# Minibinder replacements against a Bradyrhizobium 2,3-dehydroadipyl-CoA hydratase

Target, the hydratase sequence used here: MFMPAARLGLHYYKSGIARYVARLGVDNAKKLFLTAEKIGAAEMLRIGYLTAVVPAEALDEEVDRLATILAGNAPVAMRGMKRTINEFARGKLDEEAADRRHRESMRGAEIKEGIKAFSEKRPPRF

Starting binder, 93 residues: SEESAFLLKLILLWLYQRNDADSLIHSLKEAIKAWKFAVKKGFAKDKMETGKKIIKAIIGDGQDYLKENNNDSKKVKEIKSLVSELKKAIASS

The site was a largely helical surface of the target, running from acidic D60 and D64, across nonpolar V63, L66, A67, L70, A71 and M78, to polar N86 and basic R79, K82, R83 and R90. The binder met it with helix 1, the following loop and helix 3.

All structures and outcomes here were computed, and none was measured in a laboratory. Each trial was made on the best design so far, called the reference, and compared with it.

## Trial 1: T50I

T50I was predicted to boost binding and entered the reference. Both side chains at this helix 3 position rested against target A67. Isoleucine keeps threonine's branching but trades its hydroxyl for more hydrocarbon, which probably suited the alanine better. Elsewhere, binder L8 lost contact with target L45.

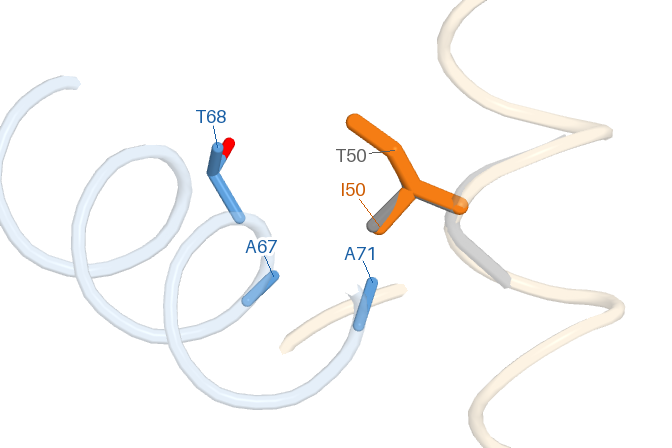
T50I near target A67, T68 and A71, with the old side chain gray, the new one orange and target residues blue. Each close-up shows one of several predicted models, with close polar atoms joined by dashes; the text counts only contacts that most of the models share.

## Trial 2: L7T

Predicted binding diminished sharply with L7T, and the reference kept its leucine. From helix 1, L7 had also covered target A67, whereas the threonine variant could not be placed reliably on the target. A shorter, more polar side chain may have covered that spot poorly, and threonine is also less favorable in helices.

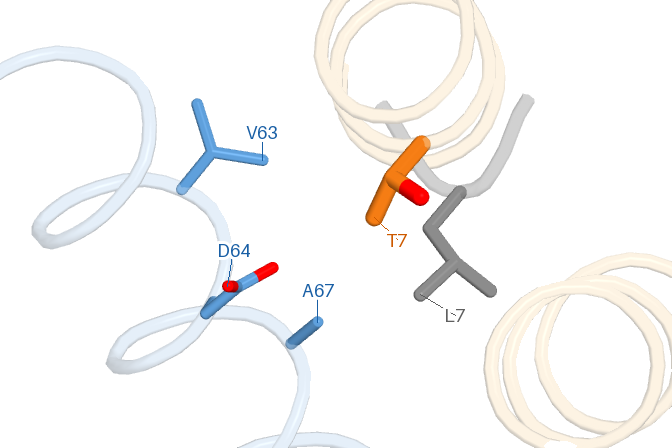
L7T beside target V63, D64 and A67.

## Trial 3: D20N

D20N was predicted to diminish binding and was dropped. Binder D20, in the loop, had only grazed target R90, yet the variant's position on the target became uncertain. So faint a contact explained little, though the negative charge may have helped near a basic surface or supported the loop's shape.

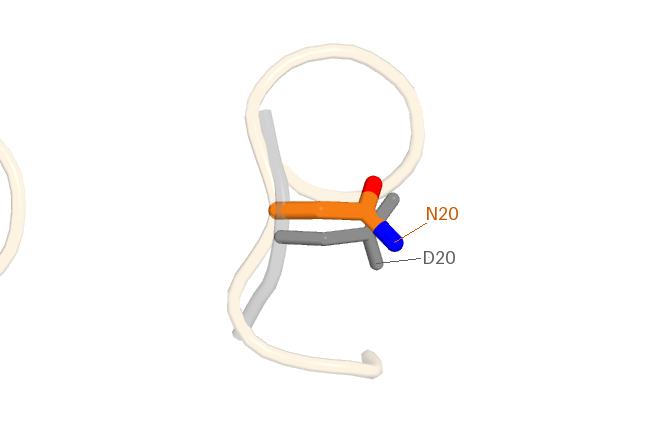
D20N, with no target residue close enough to be drawn.

## Trial 4: D61H/D64N

Together, D61H and D64N were predicted to diminish binding greatly, so neither was kept. On helix 3, binder D61 had formed a salt bridge with target K82, and binder D64 with target R79. The variant yielded no dependable complex. Removing negative charge opposite these basic residues was the likely cause, but the cost of each replacement could not be separated.

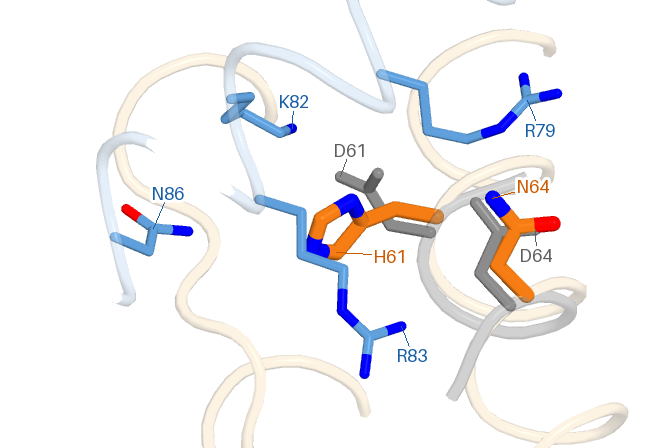
D61H/D64N facing target R79, K82, R83 and N86.

## Trial 5: Q17L

With Q17L, modelled binding diminished, and the reference stood. Binder Q17 had made a backbone hydrogen bond to target N86, while the leucine variant had no trustworthy placement. Leucine offers the same backbone groups, so the effect was presumably indirect: a nonpolar side chain may have unsettled the loop in these polar surroundings.

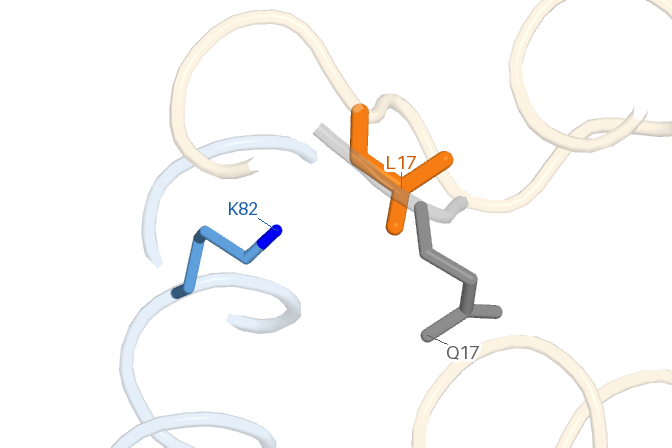
Q17L next to target K82.

## Trial 6: A57L

A57L brought a large predicted boost in binding and was carried forward. The alanine on helix 3 had only just reached target R79, but leucine extended to target P75 and M78. It appeared to fill an underused nonpolar space between the proline ring and the methionine.

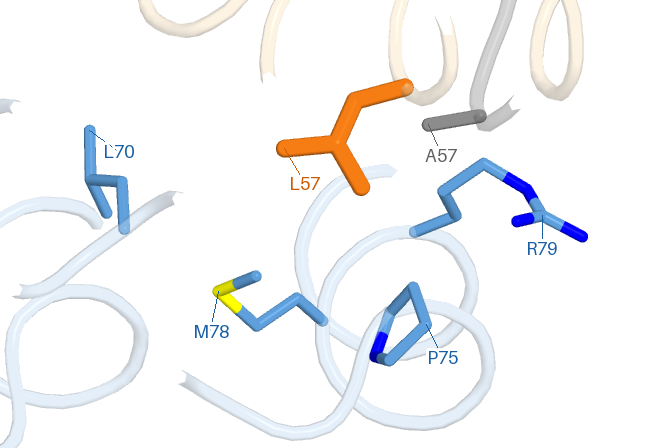
A57L among target L70, P75, M78 and R79.

## Trial 7: I11L

The replacement I11L diminished predicted binding and was set aside. Both residues reached from helix 1 to target L66, A67 and L70, and binder I50 even gained contact with target T68. The contacts therefore did not explain the loss. Isoleucine's branch near the backbone may simply have fitted this patch better.

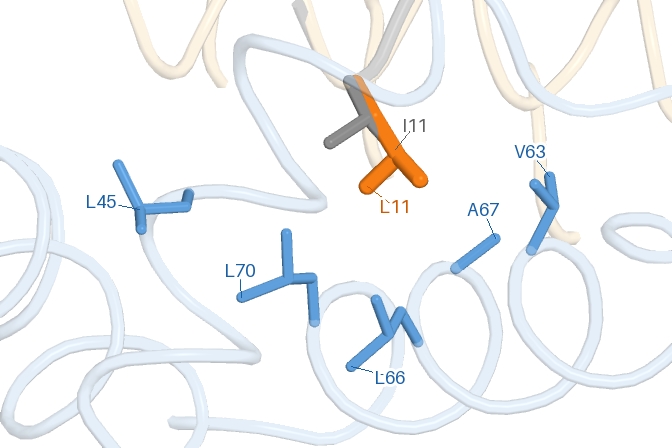
I11L with target L45, V63, L66, A67 and L70.

## Trial 8: N19D

Predicted binding was essentially unchanged by N19D, which was not adopted. Like asparagine, aspartate at this loop position lay against target R83 and hydrogen-bonded to target N86. Their similar shapes seemed to serve equally well, with no evident reward for the added charge.

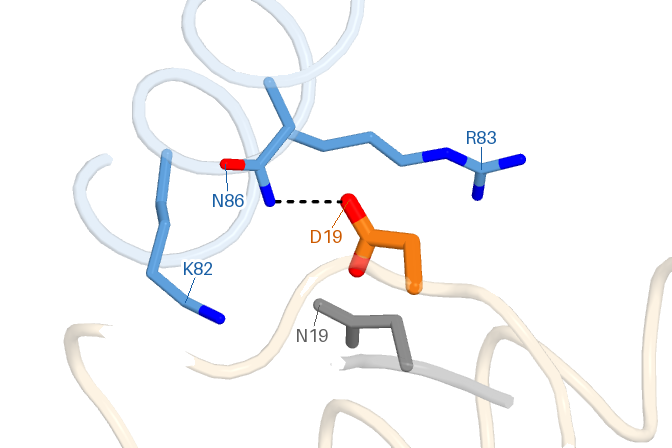
N19D near target K82, R83 and N86.

## Trial 9: L8R/L12R

The pair L8R/L12R was predicted to boost binding, and both joined the reference. On helix 1, R8 kept the contact that leucine had made with target V63. Binder L12 had had no consistent partner, and R12 only brushed target A52. These small differences did not account for the gain. Arginine can offer a hydrocarbon stem while leaving its charged tip in water, which may have suited the interface edge, but neither replacement was tested alone.

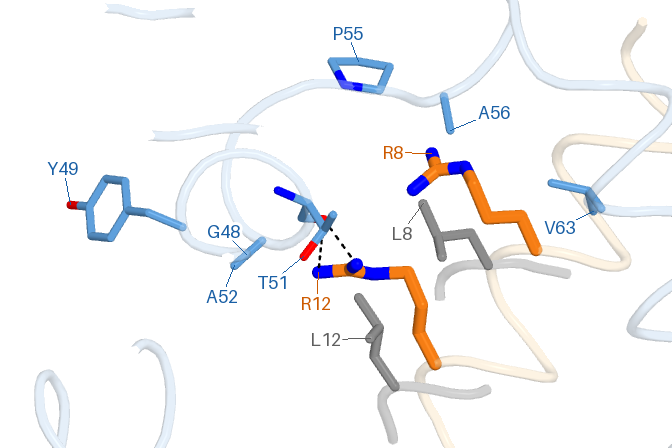
L8R/L12R with nearby target residues, including Y49, A52 and V63.

## Trial 10: Q17N

Q17N left expected binding about level, so glutamine stayed. In the reference, binder Q17 now made backbone hydrogen bonds to target K82 and N86. Asparagine kept the latter and still hydrogen-bonded to K82. Binder N19 gained a hydrogen bond to target K82 and binder E68 settled against target R83, while binder D61 lost contact with target R79. Taken with Q17L, this suggested that polarity mattered more than length here.

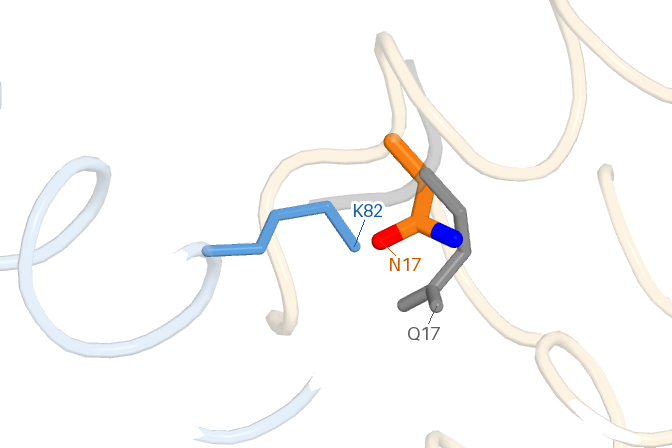
Q17N next to target K82.

## Trial 11: S4A/W14F

S4A/W14F made little difference to predicted binding and was not retained. On helix 1, A4 still touched target D60 but lacked serine's hydrogen bond to target D64. Binder F14 preserved tryptophan's contact and backbone hydrogen bond with target K82, while losing target L70, M78 and R79. The lost contacts may have been dispensable, although opposing effects of the two replacements could also have cancelled.

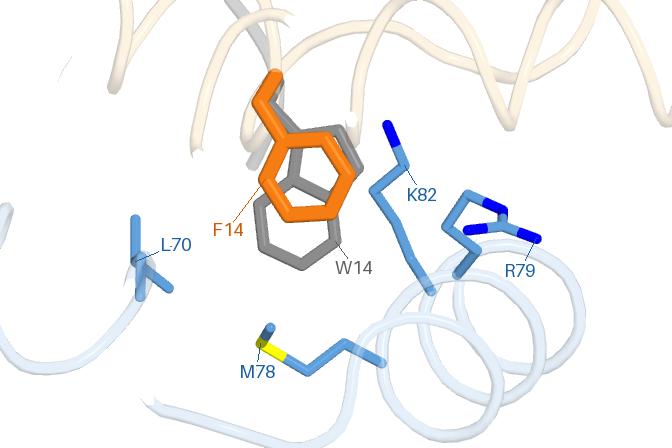
W14F with target L70, M78, R79 and K82.

## Trial 12: R18K/K80R

Computed binding held roughly steady with R18K/K80R, and the reference was unchanged. Binder residue 18, in the loop, hydrogen-bonded to target R90 through the backbone, which lysine did as well. Binder position 80, on helix 4, had no stable target contact in either form. Both replacements conserved charge, and losing binder Q17's backbone bond to target K82 carried no apparent cost.

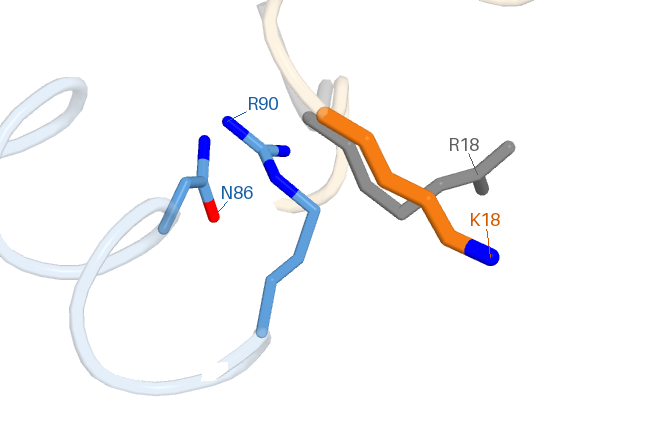
R18K beside target N86 and R90.

## Trial 13: L57F

A steep drop in predicted binding followed L57F, so leucine remained. Binder L57 lay against target P75, M78 and R79 in the reference. Phenylalanine kept the first two but exchanged R79 for target L70. The rigid ring was probably too large, or too flat, for the space leucine occupied.

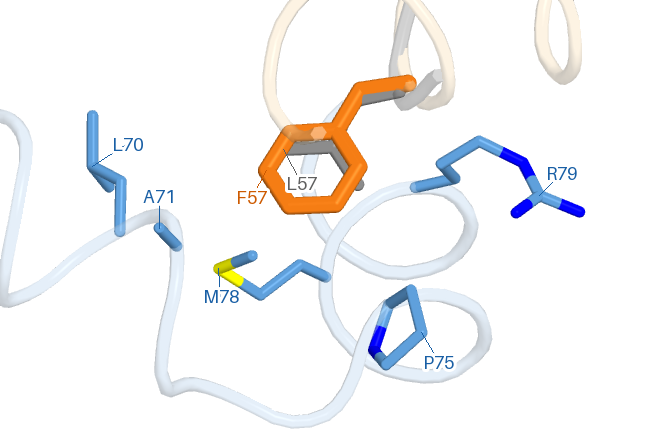
L57F among target L70, A71, P75, M78 and R79.

## Trial 14: L57Y

L57Y was predicted to diminish binding heavily and was discarded. Tyrosine likewise touched target L70, P75 and M78 without R79, and added hydrogen bonds to the backbone of target L70 and N73.

Other contacts shifted too. Binder W14 exchanged target L70 for L34, and binder L15 gained contact and a backbone hydrogen bond with target K30. Binder Q17 lost its backbone bond to target K82, and binder D61 its contact with target R79. The ring may have pushed the binder out of position, at a cost the new hydrogen bonds could not repay.

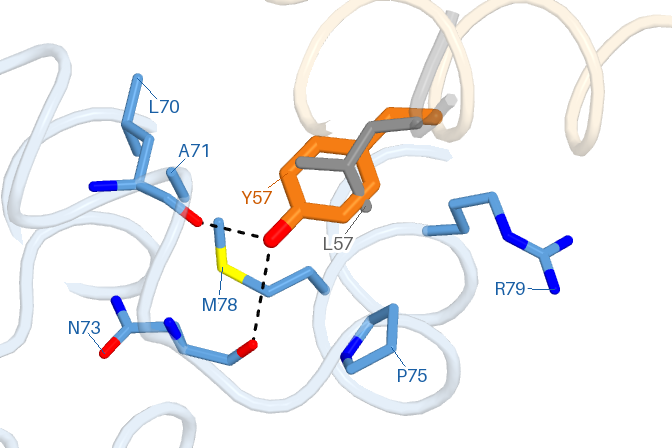
L57Y among target L70, A71, N73, P75, M78 and R79.

## Trial 15: Q17N/N19D

Combining Q17N and N19D gave no appreciable change in predicted binding, and the pair was left out. Binder N17 kept the backbone bond to target N86 but not to K82. Binder D19 retained its hydrogen bond to target N86 and traded contact with target R83 for a salt bridge to target K82. As with each replacement alone, the loop seemed to rearrange its polar contacts without net benefit.

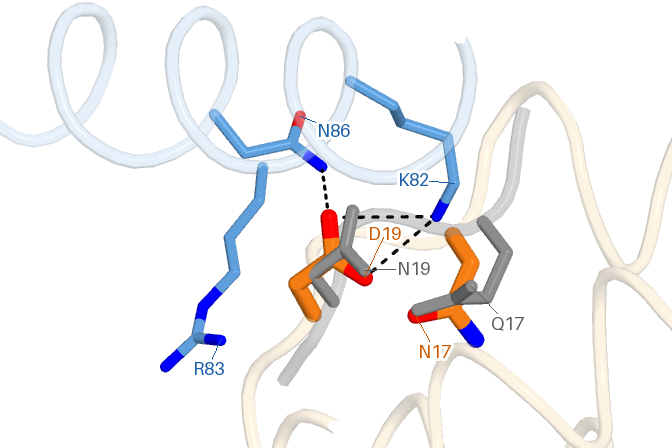
Q17N/N19D near target K82, R83 and N86.

## Trial 16: R18N/I50Y

R18N/I50Y was predicted to diminish binding and was not taken forward. Binder N18 preserved the backbone bond to target R90, whereas binder Y50 touched target T68 in place of isoleucine's partner, A67. Uncovering A67 was a plausible cause, but the loss of positive charge at binder position 18 could also have contributed.

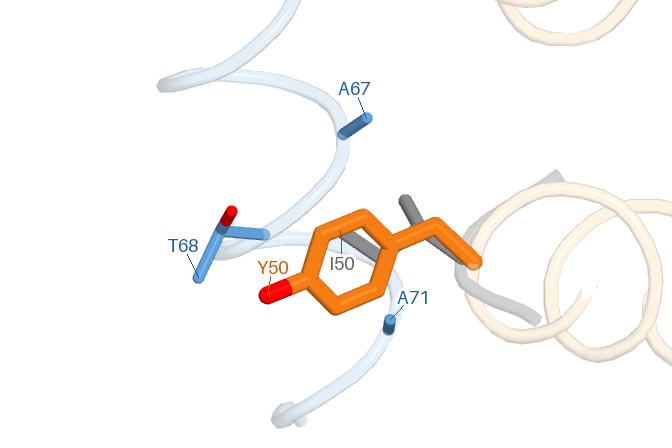
I50Y beside target A67, T68 and A71.

## The resulting design

The best design came from trial 9 and carried L8R/L12R/T50I/A57L. It was predicted to bind far better than the starting binder, with a confidently modelled interface.

Its sequence: SEESAFLRKLIRLWLYQRNDADSLIHSLKEAIKAWKFAVKKGFAKDKMEIGKKIIKLIIGDGQDYLKENNNDSKKVKEIKSLVSELKKAIASS

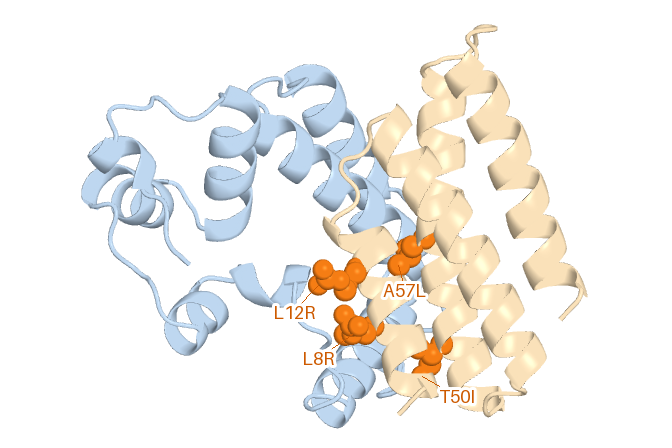
The whole final complex, with the target pale blue, the binder pale orange and side chains that differ from the start as orange spheres.

## What the target wanted from a binder

The predictions favored well-fitted aliphatic side chains over the target's nonpolar surface. Binder L7, I11, I50 and I54 surrounded target A67, with I11 also reaching L66 and L70. Leucine at binder position 57, against target P75, M78 and R79, gave the clearest gain, with alanine apparently too small and aromatic rings too bulky.

Opposite the target's basic residues, the predictions favored keeping the binder's acids: D61 and D64 for target K82 and R79, and D20 in the loop. Binder E68 also paired with target R83, though it was never varied. Binder positions 17 to 19 held target K82, N86 and R90 through hydrogen bonds and tolerated similar polar residues. Arginines at binder positions 8 and 12 were favored as a pair.

The binder replacements to avoid, as modelled, were threonine at 7, leucine at 11 or 17, aromatic rings at 57, removal of the acids at 20 or jointly at 61 and 64, and possibly tyrosine at 50. Extra hydrogen bonds or salt bridges did not by themselves improve predicted binding.